# Minibinder substitutions against a Cohnella hemerythrin-like protein

The target was a hemerythrin-like domain-containing protein from Cohnella. Its site was a largely helical, hydrophobic surface with an adjoining loop and several charged residues.

Target sequence: MSKKLEGNGRWGVKMLLTDHTAKYEQRDLTKRSGKPNSEELLWIRDTILLPHLMTMLQRAHDEVERSEMTLHKVMAQFLRVVMDHVTLEMFNLRRQLRQQNIRLLTEETQDDIFYHKYVCRGYEDRFGMTREVMRGEIGNHIKRFVNQVLRPASK

Starting binder: SSRPRLLLIFHAAFFYLMRAAALLAAVLASGASSDDEEEVERLERVNRRLRRRVEELAEDADEEDEEMIIFIQGMLDNGEDMLEDVRRRS

Modelled complex:
């Protein structure tokens, strides 16, 4: 008895032909949770991490540029191109989070754990990482961005 | 401090990476040659030497040195992947 009425009533679904039925079924399959899914958690992680990577790249770039090492300007230009790729990814991540109604809030550091509060579809929570995890994931990103500069996906 | 030596390792890692990338690009453009395996082996020895040197400096690394070490390691990791790709295409 109650199952026939729970889903919106059989009369309503049947009288709302294919267009409404398809939208209703799609809505059920894509029902939005207040908790980020695993992909969205990676977006949150990277939106937190990539500004730190940019700071590291800028420091390396400035040190290389002021050095007198052989071809230091070539090395500095390489770092600039890497930084451009990171900047583009940061822009895309912020757009993706905005599209999924995810906002990052303030950063808090407690002991060796870096916390960032976020609001996901109206629900507030926080994302935490240790320094060690951050360093490891930044290393993974450096590998990925260097690869992008040297081996673009489709050309 | 160890900063000048670390910068030299960074420089060497950068040019190692450029050589690995150039080798892969040549293989992709023109196919493998009989000299490629010898070049891969030489670049692998360079990679191992650079990793050892950076690990020696890591004992006393401050925060800025750790950042550069992570970057050096990322470049070495990319070079390894490129050399593995060259071997697969040979």
């Amino acid at each position: 008895m109650s199952k026939k009425l729970e889903g919106n009533g059989r009369w309503g679904v049947k009288m709302l032909l294919t267009d409404h039925t398809a939208k209703y079924e799609q809505r059920d399959l894509t029902k939005r949770s207040g908790k980020p899914n695993s992909e969205e958690l990676l977006w949150i992680r990277d939106t937190i991490l990539l500004p730190h990577l940019m700071t590291m790249l800028q420091r390396a770039h400035d040190e290389v540029e002021r050095s007198e090492m052989t071809l230091h300007k070539v090395m500095a230009q390489f770092l600039r191109v890497v930084m451009d790729h990171v900047t583009l990814e940061m822009f895309n991540l912020r757009r993706q989070l905005r599209q999924q109604n995810i906002r990052l809030l303030t950063e808090e550091t407690q002991d060796d754990i870096f916390y960032h509060k976020y609001v996901c579809r109206g629900y507030e929570d926080r994302f935490g990482m240790t320094r060690e995890v951050m360093r490891g994931e930044i290393g993974n990103h450096i590998k990925r961005f260097v690869n992008q500069v040297l081996r673009p996906a489709s050309k | 401090s160890s900063r000048p030596r670390l910068l030299l390792i960074f420089h060497a890692a950068f040019f190692y990476l450029m050589r690995a990338a150039a080798l892969l690009a040549a293989v992709l453009a023109s196919g493998a040659s009989s000299d490629d395996e010898e070049e891969v082996e030489r670049l692998e020895r360079v990679n191992r030497r650079l990793r050892r040197r950076v690990e020696e400096l890591a004992e006393d690394a401050d925060e800025e040195d750790e950042e550069m070490i992570i970057f050096i390691q990322g470049m070495l990791d990319n070079g390894e992947d490129m050399l593995e790709d060259v071997r697969r295409r040979s």

The 90-residue minibinder met this site with helices 1 and 3. All structures and outcomes were computed, so every effect on binding is a prediction, not a measurement. Each design placed substitutions in the running best, initially the starting binder, and they were carried forward only where stated.

## I70T

I70, on binder helix 3, only grazed target R135, G139 and I142. With threonine, predicted binding was much weaker. No reliable pose emerged, and such light contacts did not explain so large a loss.

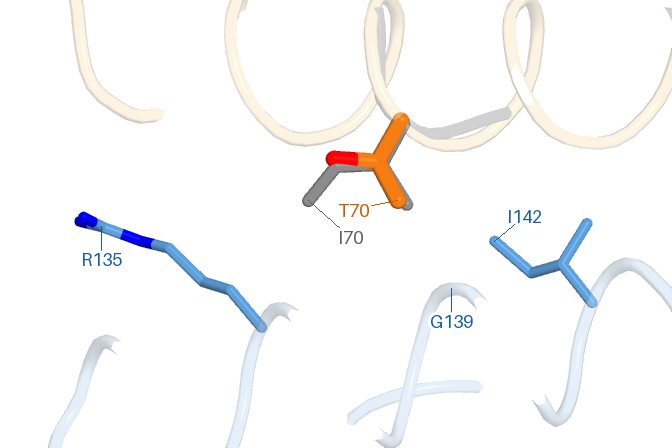
I70T superimposed on the earlier pose, with the old side chain gray, the new one orange and target R135, G139 and I142 blue. Only one of the repeated predictions is pictured each time, with dashes for its possible hydrogen bonds; some don't hold up in repeat predictions, and the text doesn't count them.

## F14L

On binder helix 1, F14 rested against target V74, M75 and F78. Leucine came out far behind in the prediction, and its placement was uncertain. Hydrophobic character alone apparently could not replace the broad aromatic ring.

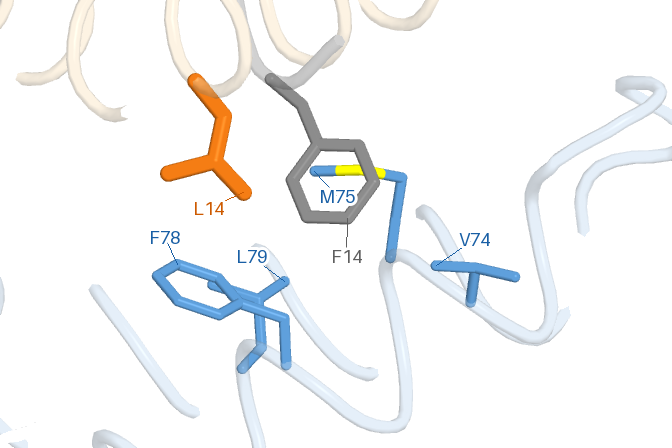
F14L beside target V74, M75, F78 and L79.

## F14N

Asparagine replaced the same ring against target V74, M75 and F78. This was predicted to weaken binding greatly, leaving no dependable pose. Like leucine, asparagine probably covered too little of the patch, with the added cost of burying a polar amide.

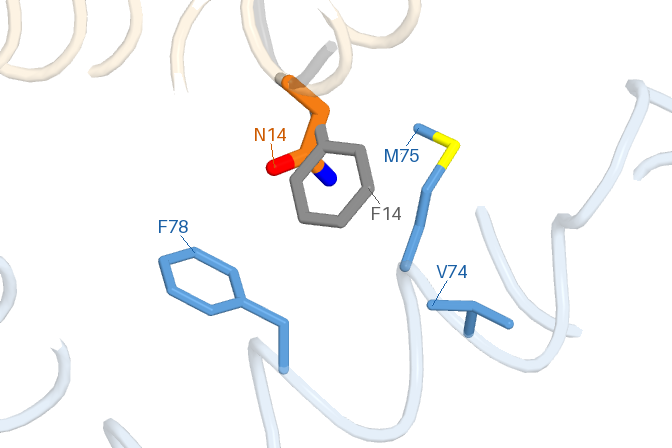
F14N overlaid on the earlier pose with target V74, M75 and F78.

## E66S

E66, on binder helix 3, formed a salt bridge with target R135. Predicted binding was far weaker with serine. The complex could not be modelled with confidence; a short, neutral side chain may have cost a useful charge pairing.

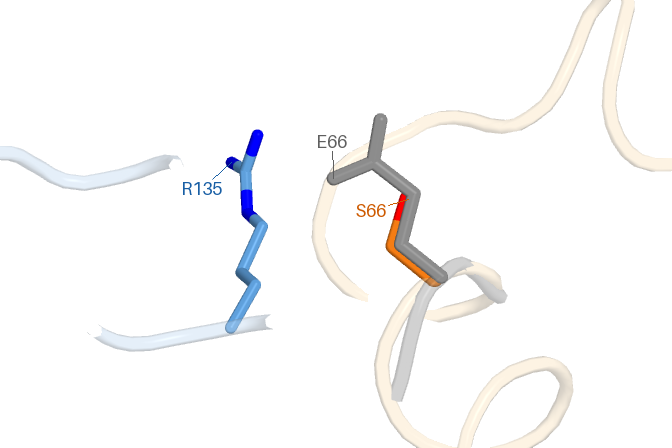
E66S placed on the earlier pose near target R135.

## H11L+F71V

Binder H11, on helix 1, touched target M69 and M75 and hydrogen-bonded to the T70 backbone. Binder F71, on helix 3, met target L57, L79 and I142. The pair came out far behind in the prediction, without a trustworthy pose. Leucine could not supply the hydrogen bond and valine offered less bulk, so either might have been responsible.

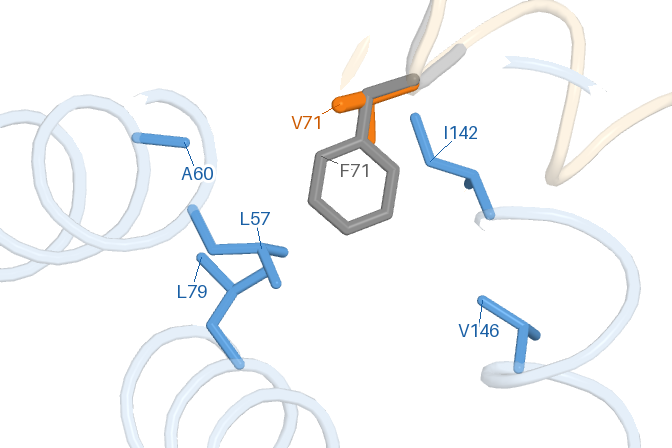
F71V overlaid on the earlier pose with target L57, L79 and I142.

## G74D

G74, on binder helix 3, lightly brushed target I142 and K143. Aspartate was predicted to weaken binding sharply. Its contacts were uncertain, but a side chain here may have obstructed the close approach that glycine allowed between helices.

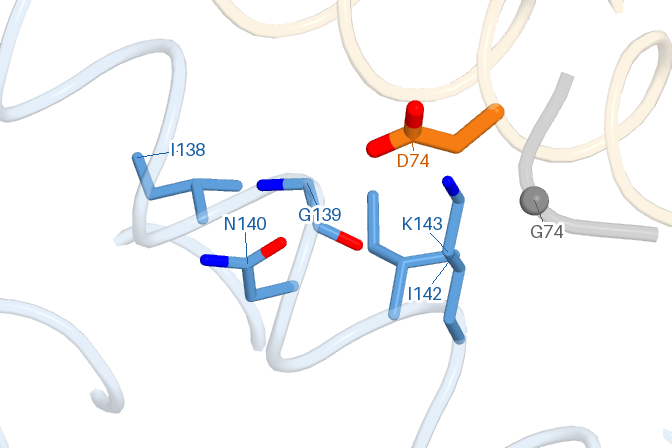
G74D facing target G139, I142 and K143.

## I70D

Aspartate replaced binder I70, which skimmed target R135, G139 and I142. The design fell far behind in the prediction and had no reliable pose. Alongside I70T, this suggested a need for a nonpolar side chain despite the nearby arginine.

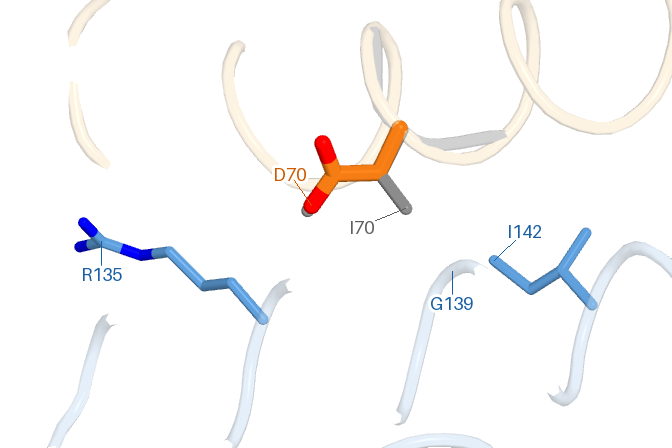
I70D set on the earlier pose beside target R135, G139 and I142.

## R3Y+H11W

On binder helix 1, R3 formed a salt bridge with target E63, while H11 engaged target M69, M75 and the T70 backbone. Predicted binding became much weaker, and the pose uncertain. The lost charge, the larger ring or a disrupted hydrogen bond could each have contributed.

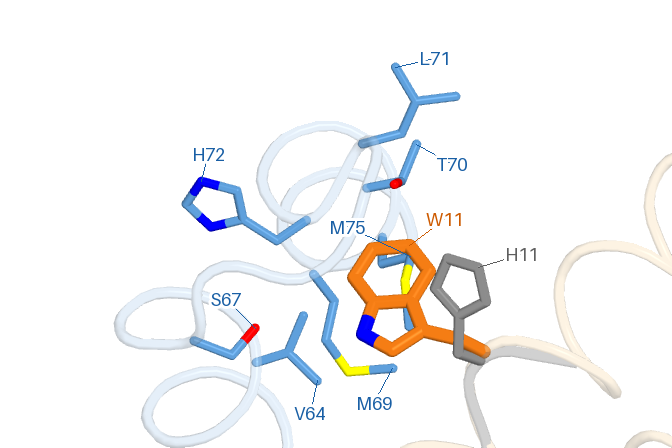
H11W superimposed on the earlier pose among target M69, T70, L71 and M75.

## F10I+L17F

Also on binder helix 1, F10 lay against target V64, M75 and L79, and L17 against target L150. Together the substitutions were predicted to weaken binding greatly. No dependable pose resulted; removing one ring may have left a gap, or adding the other may have caused crowding.

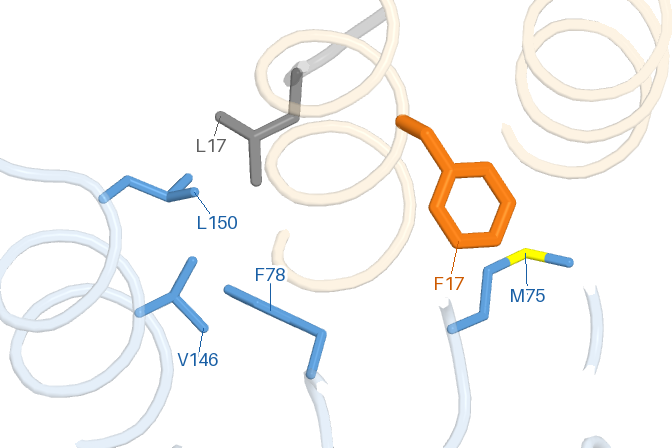
L17F near target M75, F78, V146 and L150.

## G74E

Glutamate replaced binder G74, which had faint contact with target I142 and K143. It came out far behind in the prediction, with no settled placement. Its longer reach offered no rescue over aspartate, consistent with too little room for a side chain.

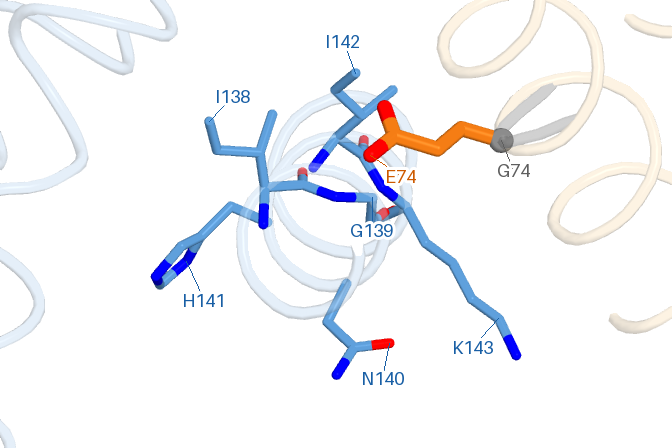
G74E overlaid on the earlier pose with target G139, I142 and K143.

## L8Q+F71I

L8, on binder helix 1, grazed target M69, and binder F71 contacted target L57, L79 and I142. Predicted binding was much stronger, and both substitutions entered the running best.

Binder Q8 still only grazed target M69, whereas I71 sat against target M56 and L57. Binder M68 gained contact with target A60, and binder I70 with target M56. The more compact isoleucine may have let helix 3 seat better, although neither substitution was tested alone. The earlier valine may have been too small, or undermined by H11L.

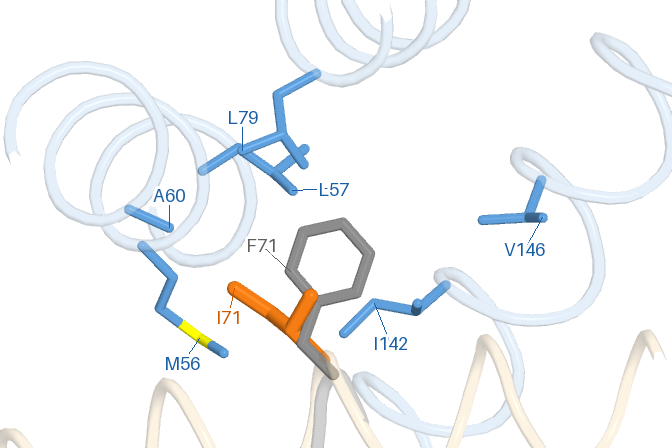
F71I among target M56, L57, A60, L79 and I142.

## F10M+G74K

Binder F10 covered target V64, M75 and L79, while binder G74 just reached target I142 and K143. This design came out far behind the new running best in the prediction. Its pose was unreliable. Crowding by lysine would fit the acidic substitutions at that position, but losing the ring could also have mattered.

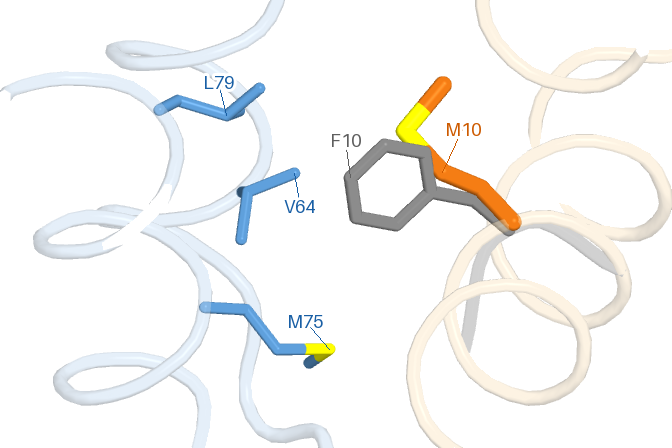
F10M placed on the earlier pose against target V64, M75 and L79.

## L7I

In the running best, L7 on helix 1 leaned on target E63 and M69. Isoleucine made predicted binding far weaker. It held no consistent target contact, the binder shifted, and binder H11 lost its hydrogen bond to the target T70 backbone. Branching next to the backbone may have disturbed how helix 1 met the loop.

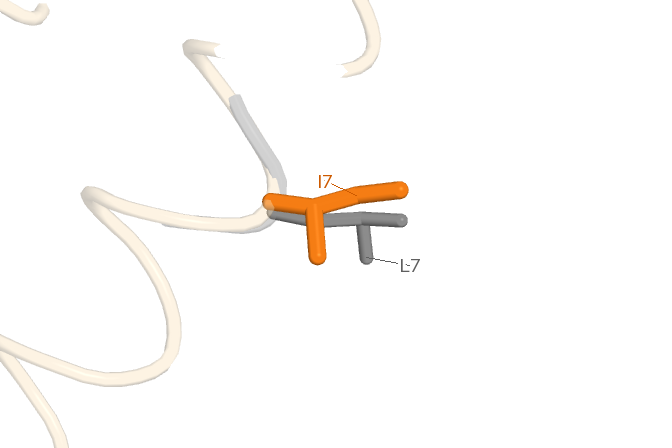
L7I with the old binder superimposed on the new pose and no target residue near enough to draw.

## F10Y

Tyrosine added a hydroxyl to binder F10, which contacted target V64, M75 and L79. The substitution was predicted to weaken binding greatly. The ring retained V64 and L79 but lost M75, suggesting that this nonpolar patch accommodated the hydroxyl poorly.

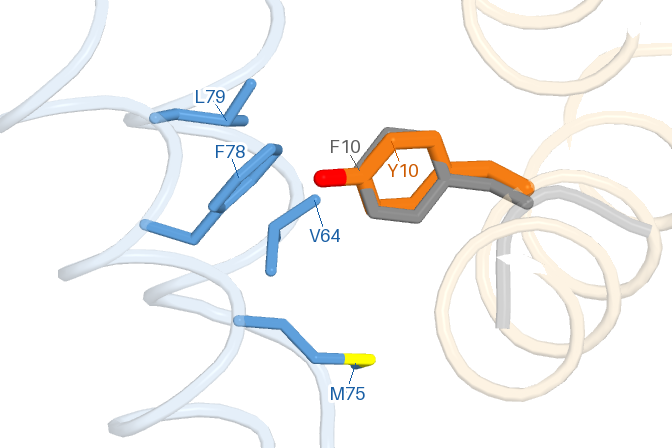
F10Y beside target V64, M75, F78 and L79.

## N78A

N78, on binder helix 3, hydrogen-bonded to the target K143 backbone and touched target V146 and N147. Alanine came out ahead in the prediction and joined L8Q+F71I in the running best.

A78 nestled against target K143 and V146. Binder L17, L24 and I71 gained contacts with target V146, P152 and I142, respectively. The small, helix-favoring residue probably allowed a closer fit that outweighed the lost hydrogen bond.

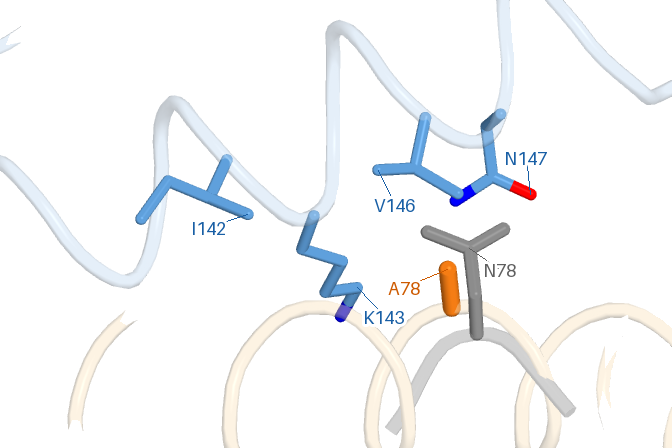
N78A facing target I142, K143, V146 and N147.

## L7A

Alanine shortened binder L7, which touched target E63 and M69. Predicted binding was about the same, so leucine stayed. A7 retained only the M69 contact, suggesting that isoleucine's problem had been its shape and that leucine's bulk was dispensable.

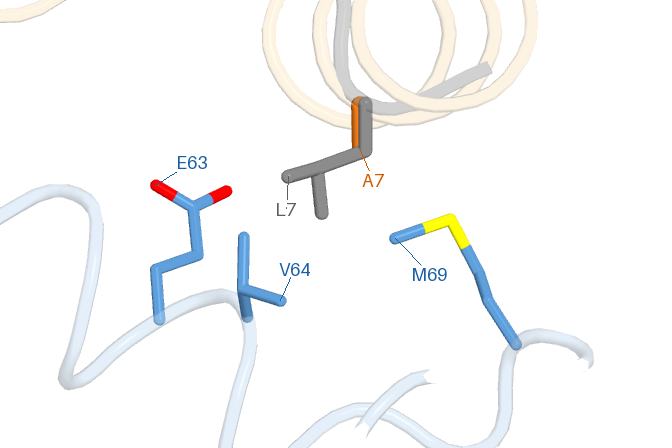
L7A near target E63, V64 and M69.

## D81E

D81, on binder helix 3, lay against target K143, formed a salt bridge with it and hydrogen-bonded to target N147. Glutamate came out roughly level in the prediction and was not retained. It kept the hydrogen bond but lost K143, while binder M82 gained contact with target N147, perhaps compensating.

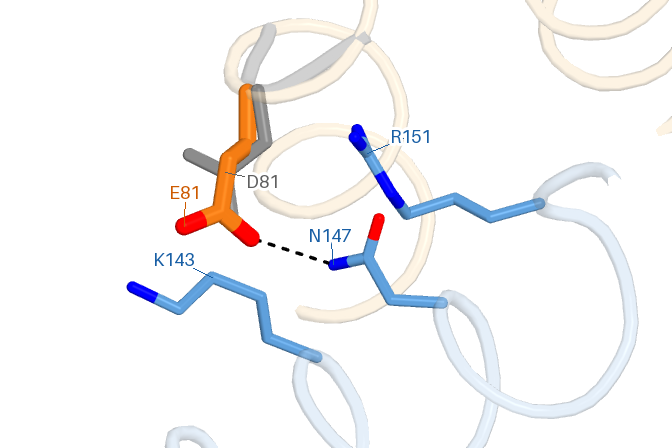
D81E beside target K143, N147 and R151.

## L8Q+F71I+N78A and the target's preferences

The overall best design carried L8Q+F71I+N78A. Its predicted binding was much stronger than that of the starting binder, and its interface was modelled with confidence.

Final binder: SSRPRLLQIFHAAFFYLMRAAALLAAVLASGASSDDEEEVERLERVNRRLRRRVEELAEDADEEDEEMIIIIQGMLDAGEDMLEDVRRRS

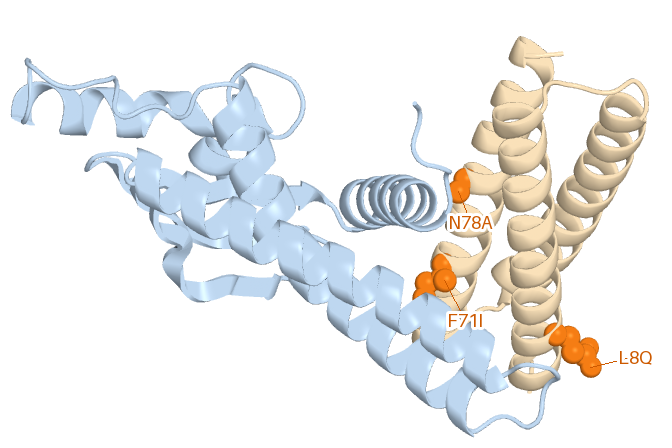
The whole final complex, with the target pale blue, the binder pale orange and the side chains of L8Q+F71I+N78A as orange spheres.

On binder helix 1, the predictions favored phenylalanines at positions 10 and 14, over the hydrophobic patch around target M75. Histidine at 11 supplied a hydrogen bond to the target loop, although it was only ever replaced in pairs. On helix 3, they favored nonpolar I70, isoleucine at 71 (tested with Q8), and small residues facing the target helix around K143: glycine at 74 and alanine at 78.

Charge pairs accompanied this core, linking binder R3, E67, D81 and D85 to target E63, R59, K143 and R151, respectively, though the D81 bridge appeared dispensable. Binder E66 was favored over serine in the starting design, but its bridge was absent from the final interface. The predictions argued against polar residues at binder position 70, charged side chains at 74, isoleucine at 7, a hydroxyl on the ring at 10 and loss of the ring at 14.